Researcher: How does the starting minibinder sit on its target, a DUF3783 domain-containing protein from Eubacteriales?

Target: MSNNKLMLIYGFEEKEKDFLDKIILELNLPSYKIIEKTMGNMTLRDIINGLKIETYNQYIPDEKVILFNNFSDEEVNAAVKAIRSNKELKPILAVVTPTSINWEFHTLLEHLLEERKQAQKYIKQKNK

Starting design: MIENLSKEEVAELIAKDYEEYKEENHDTVYILDPEKRIGFLFFKVLLKAKEEAKKIKDKEKAKKIIDLYKELIKEQYKKEVKKLKEEEKNQ

Predicted structure:
Amino acid sequence: MSNNKLMLIYGFEEKEKDFLDKIILELNLPSYKIIEKTMGNMTLRDIINGLKIETYNQYIPDEKVILFNNFSDEEVNAAVKAIRSNKELKPILAVVTPTSINWEFHTLLEHLLEERKQAQKYIKQKNK
Amino acid sequence: MIENLSKEEVAELIAKDYEEYKEENHDTVYILDPEKRIGFLFFKVLLKAKEEAKKIKDKEKAKKIIDLYKELIKEQYKKEVKKLKEEEKNQ
């Protein structure tokens, strides 16, 4: 089975999905699959492969996330630039890697939130 | 412009831009695999050089400076990955 080129999104509202659809069309990007909160114990690999197993009943934070799978560096850079141009939408943006593809989504999100916390702390200290 | 830089000056500029992107990449896009993150940061360095090279009228000069960037980036990438692996062994 080929490694799928796609995005995974979590926590998006319909208007925000409309914005992404526009970016996908303008940049000729692959479309996305949606992660639901009930999929929190699914690995990214299984989600990417099209499985939808809704058995997770624990808390997952209300965050907006986009994960890029099998994108070239050029595609990542272009997508990030386009998404960041919308100042009203500030999702967590991350790349799926050979390591993280095996993580359950809830675990990945915890790591991303810790990374954001450390990044914000660093920027705040540097700007003082 | 970059078209007049020596090999040493290009190497220094690559290292400077890499460190700037490394610091700037906080809160932009997360790559949790450290080696892949290093690769992406050097991709951004090369991308910046390519954008500046578009301004060079002499297209042979533009090609030569980009080829030099690619050569030196390969060297610096290997050094960063080696440094990363040494740090992992010493944890």

Modeller: Every structure and outcome here is computed, not measured. A binder loop runs along a target strand, with Tyr30 forming backbone hydrogen bonds to the target's Leu93 and Val95. Beside it, Val29 nestles among the target's Phe68, Val76, Val80, Leu93 and Ala94. From the binder's second helix, Phe40 and Phe43 lean on the target helix bearing Asp73.

Researcher: What happens when the binder carries Thr28 to Phe and Val29 to Phe?

Modeller: Predicted binding deteriorates sharply. Thr28 had a backbone hydrogen bond to the target's Arg84 and Val29 occupied the hydrophobic pocket, but now no reliable placement emerges. The rings may be too bulky, though neither can be blamed alone.

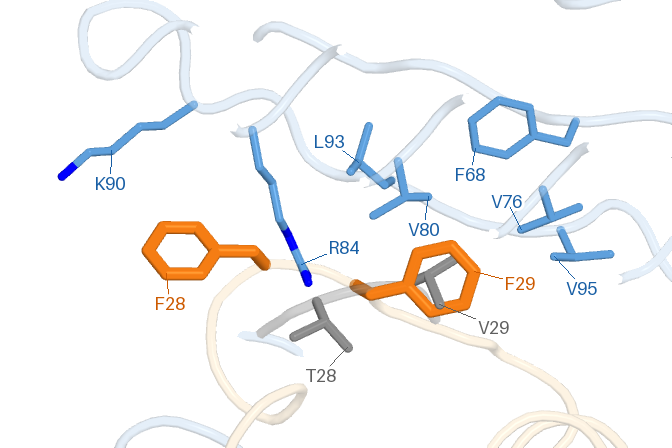
Thr28 to Phe and Val29 to Phe, with old side chains gray, new ones orange, and target residues including Phe68, Val80 and Arg84 blue. Each close-up shows one of several predicted models, with close polar atoms joined by dashes; the discussion ignores those that don't recur across predictions.

Researcher: Does the binder attach better after Tyr30 to Glu and Lys36 to Val?

Modeller: No, it is predicted to attach less well, and it sits differently. Glu30 forms a salt bridge with the target's Arg116 but loses tyrosine's strand pairing and contact with target Leu112. Binder residue 36 moves from the target's Thr97 to Ile123. The new charge pair apparently cannot make up for the losses.

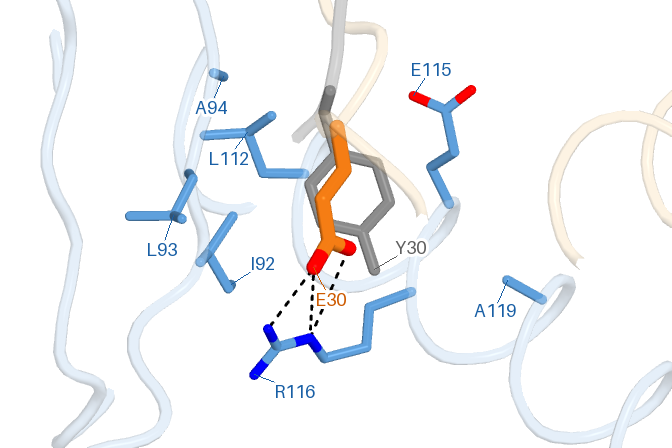
Tyr30 to Glu, with the target's Ile92, Leu112, Glu115 and Arg116.

Researcher: What is the expected effect of Phe40 to His?

Modeller: It is expected to diminish binding greatly. Phe40 rested against the target's Asp73 and Val76, and with histidine the binder finds no dependable position. A smaller, more polar ring probably covers that valine poorly.

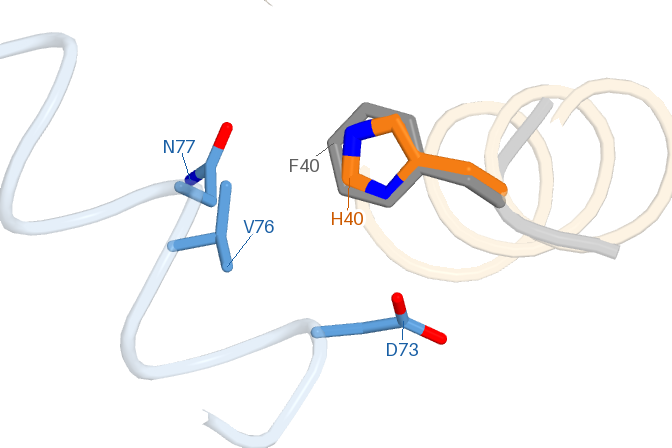
Phe40 to His, with the target's Asp73, Val76 and Asn77.

Researcher: True or false: Asp33 to Ser changes binding very little.

Modeller: False; modelled binding deteriorates severely. Asp33 lay against Thr97 in a target loop, while the serine design cannot be placed with confidence. That modest contact hardly explains such a loss, though serine's shorter reach or missing charge may matter.

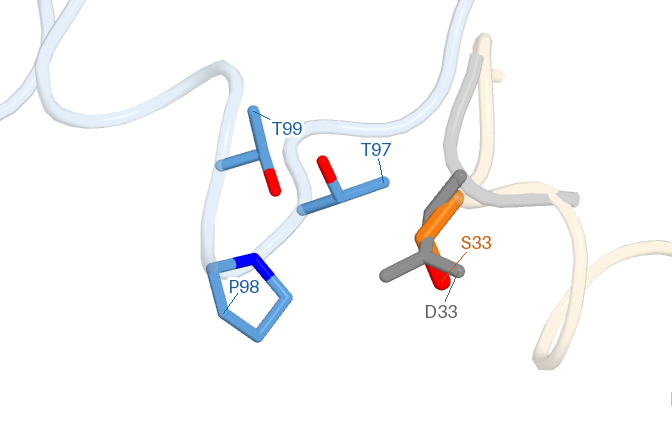
Asp33 to Ser, overlaid on the earlier pose, with the target's Thr97, Pro98 and Thr99.

Researcher: What happens to binding with Asp33 to Glu?

Modeller: It is predicted to stay about level. Glutamate keeps the contact with the target's Thr97, which suggests that the carboxylate matters more than the exact length. The starting design remains the best design so far.

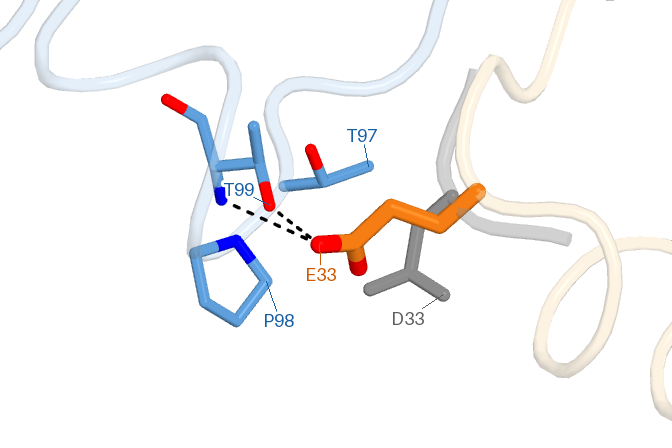
Asp33 to Glu, beside the target's Thr97, Pro98 and Thr99.

Researcher: Does the binder attach better with Leu32 to Val and Lys44 to Leu?

Modeller: Yes, it is predicted to attach better. Leu32 touched the target's Trp103, Leu112 and Glu115, whereas valine keeps only Trp103. Binder residue 44 just grazes the target's Asn77 either way. These contacts do not explain the gain or show which change earns it. Both are carried forward.

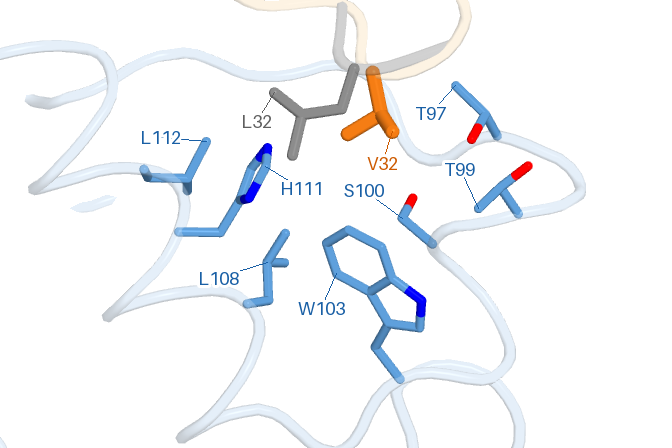
Leu32 to Val, with the target's Thr97, Ser100, Trp103 and Leu112.

Researcher: What effect should Phe40 to Arg have on that design?

Modeller: It is expected to weaken binding drastically. Phenylalanine's contacts with the target's Asp73 and Val76 give way to an uncertain placement. Arginine could in principle pair with that aspartate, but this result, like the one for histidine, suggests the spot needs a nonpolar surface.

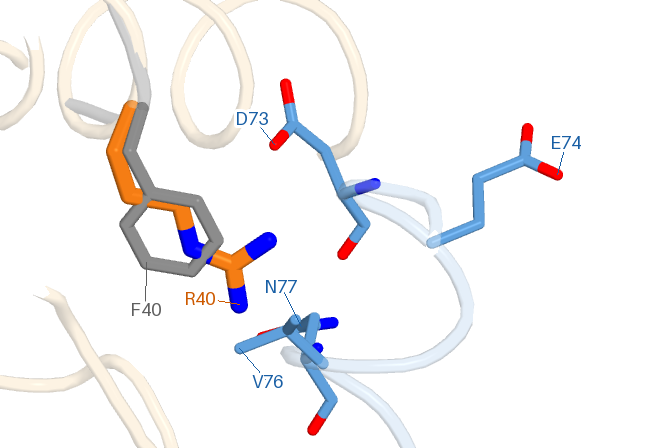
Phe40 to Arg, overlaid on the earlier pose, with the target's Asp73, Glu74 and Val76.

Researcher: True or false: against the best design so far, Thr28 to Ser makes little difference.

Modeller: False; computed binding improves. Serine keeps the backbone hydrogen bond to the target's Arg84. The binder's Asp27 loses its own bond to that arginine, while Val32 gains contact with target Ser100. Dropping threonine's methyl group may let the loop settle more comfortably. Ser28 is kept.

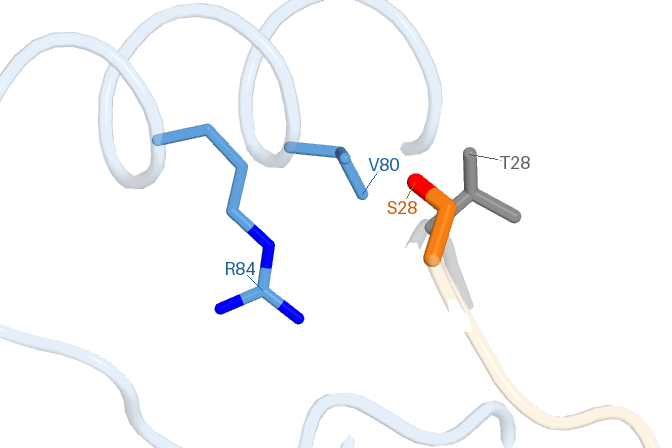
Thr28 to Ser, with the target's Val80 and Arg84.

Researcher: What happens when His26 to Leu and Gly39 to Pro are added?

Modeller: Predicted binding improves. In the preceding design, His26 lay against the target's Ala119 and Tyr122. Leucine instead meets the target's Glu115 and Arg116, and its backbone bonds to Arg84. Pro39 brushes the target's Asp73, where glycine had no lasting contact. Elsewhere, the binder's Asp27 regains its bond, and Tyr30 trades contact with target Ile92 and Arg116 for a hydrogen bond to His111.

Leucine may suit the nonpolar stems of those charged side chains, and proline may stiffen the binder, but their contributions cannot be separated. Both join the best design so far.

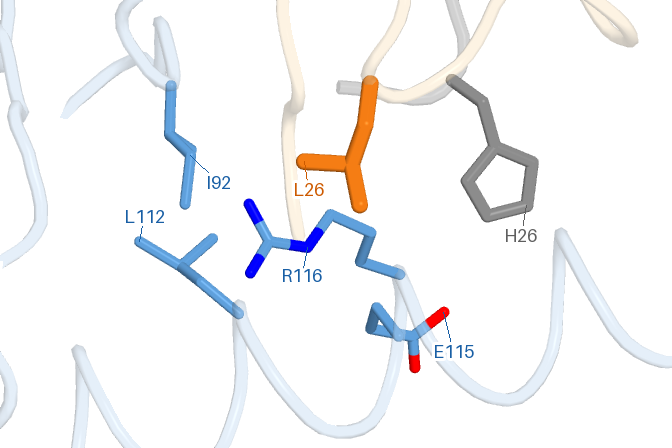
His26 to Leu, with the old binder overlaid on the new pose near the target's Glu115 and Arg116.

Researcher: Does it attach better after Phe40 to Tyr and Phe43 to Arg?

Modeller: No, it is predicted to attach far less well. The phenylalanines together covered the target's Asp73, Glu74, Val76 and Asn77, and their replacements yield no trustworthy arrangement. Added polarity probably spoils this helix contact, though either change could be responsible.

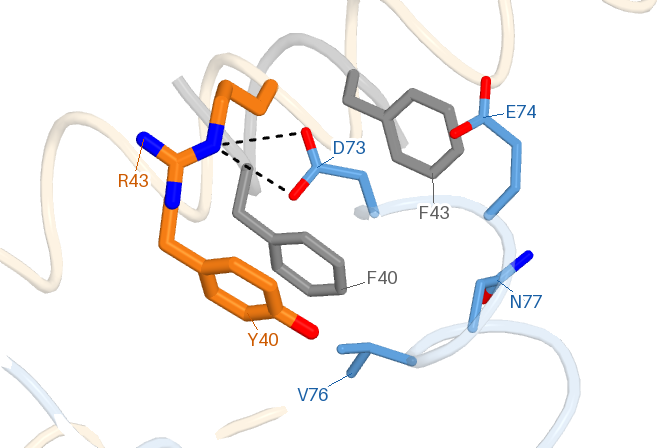
Phe40 to Tyr and Phe43 to Arg, with the target's Asp73, Glu74, Val76 and Asn77.

Researcher: What is the expected effect of Val29 to Ile with Tyr30 to Phe?

Modeller: They are expected to have essentially no effect. Ile29 keeps valine's pocket contacts and also reaches the target's Val95. Phe30 preserves the strand pairing and, though it loses the hydrogen bond to target His111, picks up Ile92 and Arg116. Similar shapes seem tolerated together, but neither change is carried forward.

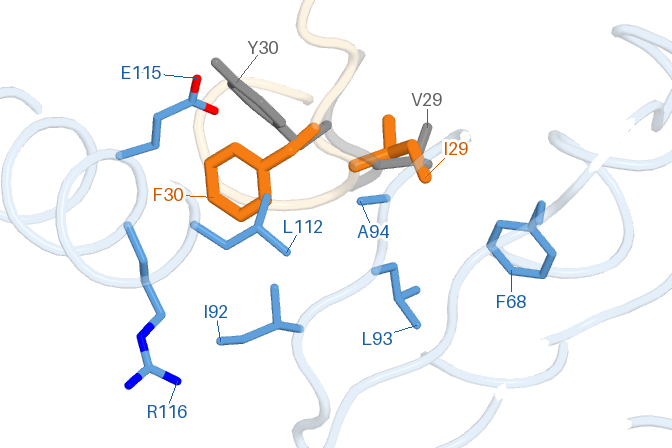
Val29 to Ile and Tyr30 to Phe, with the target's Phe68, Ile92, Leu93 and Leu112.

Researcher: True or false: Asp33 to Asn with Phe43 to Tyr leaves binding much the same.

Modeller: False; predicted binding falls steeply. In the best design so far, Asp33 hydrogen-bonds to the target's Thr97 and Thr99, including the latter's backbone. Asn33 holds no consistent contact, and the binder shifts, taking residue 43 from the target's Asp73, Glu74 and Asn77 to Tyr122 and Gln125. Losing the carboxylate is a plausible cause, but the tyrosine may contribute.

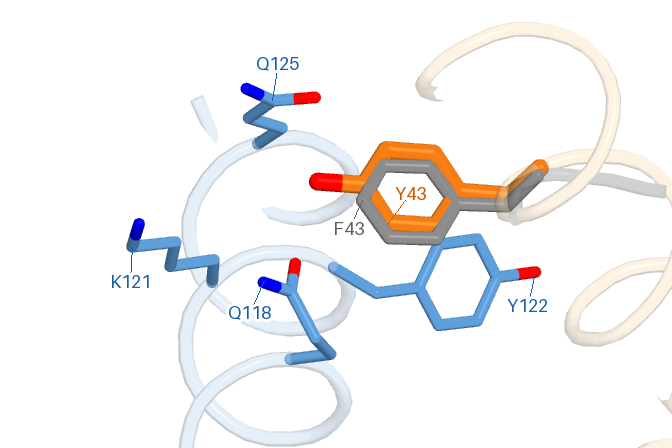
Phe43 to Tyr, with the old binder overlaid on the new pose near the target's Tyr122 and Gln125.

Researcher: What happens with Val29 to Ser and Asp33 to Tyr?

Modeller: Modelled binding deteriorates greatly, and no convincing complex forms. Serine is small and polar for the pocket valine filled, and tyrosine is bulky and neutral where aspartate bonded to the target's threonines. Either mismatch might be enough.

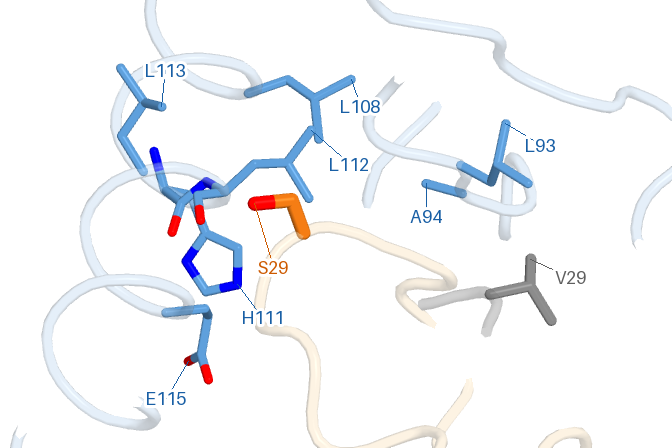
Val29 to Ser, overlaid on the earlier pose, with the target's Leu93, Ala94, His111 and Leu112.

Researcher: Does the binder attach better after Ser28 to Thr?

Modeller: No, it is predicted to attach less well. The backbone bond to the target's Arg84 survives, but the binder's Lys36 loses contact with target Thr97. This agrees with the earlier comparison at this position, and may reflect how threonine's branching shapes the loop. Ser28 stays.

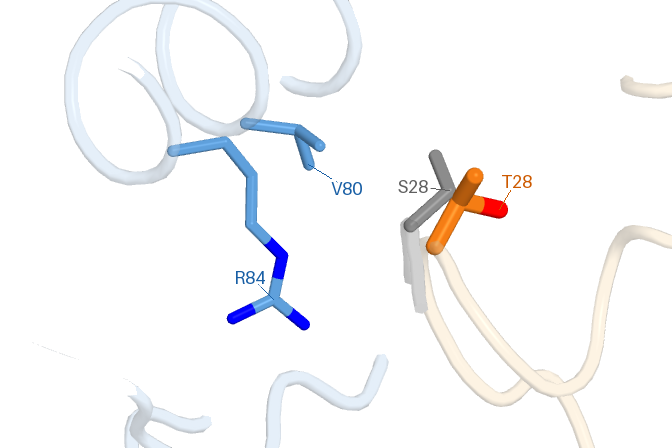
Ser28 to Thr, beside the target's Val80 and Arg84.

Researcher: What should we expect from Tyr30 to Phe with Asp33 to Gly?

Modeller: They are expected to diminish binding severely. Tyr30 paired with the target strand and Asp33 bonded to the target loop, but now the binder has no clear position. Phe30 was tolerated alongside Ile29, so suspicion falls on glycine, which has no side chain to accept hydrogen bonds. This design does not isolate it, however.

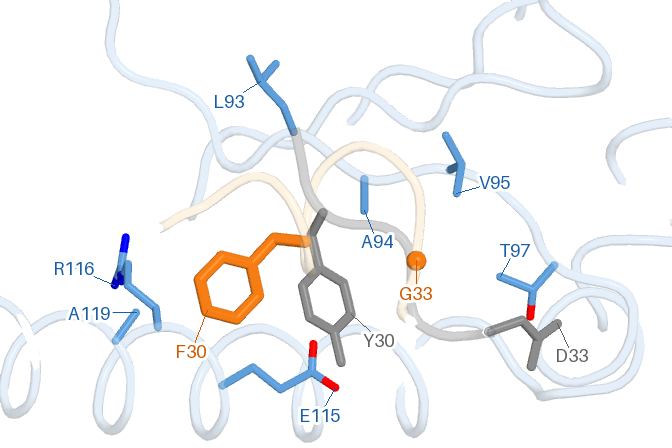
Tyr30 to Phe and Asp33 to Gly, with the target's Leu93, Val95, Thr97 and Glu115.

Researcher: True or false: Asp27 to Ser changes binding very little.

Modeller: False; computed binding deteriorates. Asp27 made a backbone hydrogen bond to the target's Arg84, whereas serine only skims that residue and target Ile123. The binder's Leu26 also loses contact with target Arg116. Aspartate's charge may help hold the loop near Arg84, and Asp27 is retained.

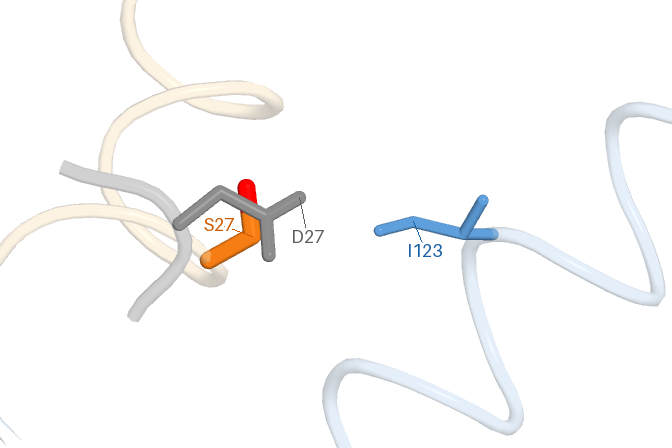
Asp27 to Ser, with the target's Ile123.

Researcher: Which design is best overall?

Modeller: The one combining His26 to Leu, Thr28 to Ser, Leu32 to Val, Gly39 to Pro and Lys44 to Leu. It is predicted to bind far better than the start, with a confidently modelled interface.

Its sequence: MIENLSKEEVAELIAKDYEEYKEENLDSVYIVDPEKRIPFLFFLVLLKAKEEAKKIKDKEKAKKIIDLYKELIKEQYKKEVKKLKEEEKNQ

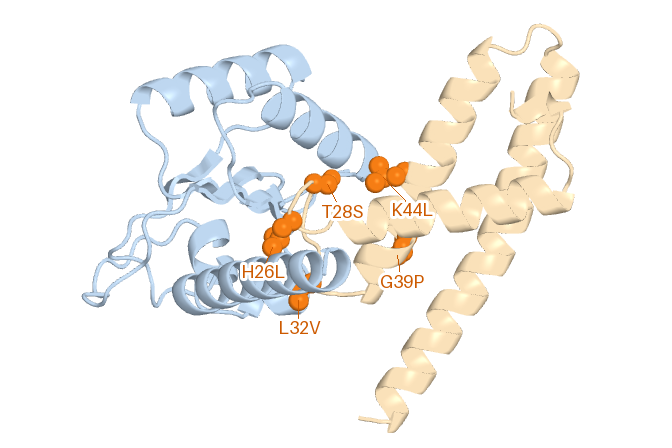
The whole final complex, with the target pale blue, the binder pale orange, and side chains that differ from the start as orange spheres.

Researcher: So what does this target want from a binder?

Modeller: The predictions favor a loop that pairs with the target strand at Leu93 and Val95. That loop does best with a branched hydrophobic side chain at binder position 29, an aromatic ring at 30, and a carboxylate at 33 facing the target's Thr97 and Thr99. Near the target's Arg84, the binder's Asp27 and Ser28 are preferred, so side chains appear to matter even where the backbone makes the bond.

On the binder's helix, the predictions favor Phe40 and Phe43 against the target surface from Asp73 to Asn77, with firmer evidence for Phe40. The binder's Leu26 with Pro39, and Val32 with Leu44, are supported only as pairs.

The predictions argue against polar or charged replacements at binder position 40, neutral residues at 33, serine at 27 and threonine at 28. Less certainly, since they came with other changes, they also disfavor a large ring or a small polar residue at 29, and an acid at 30.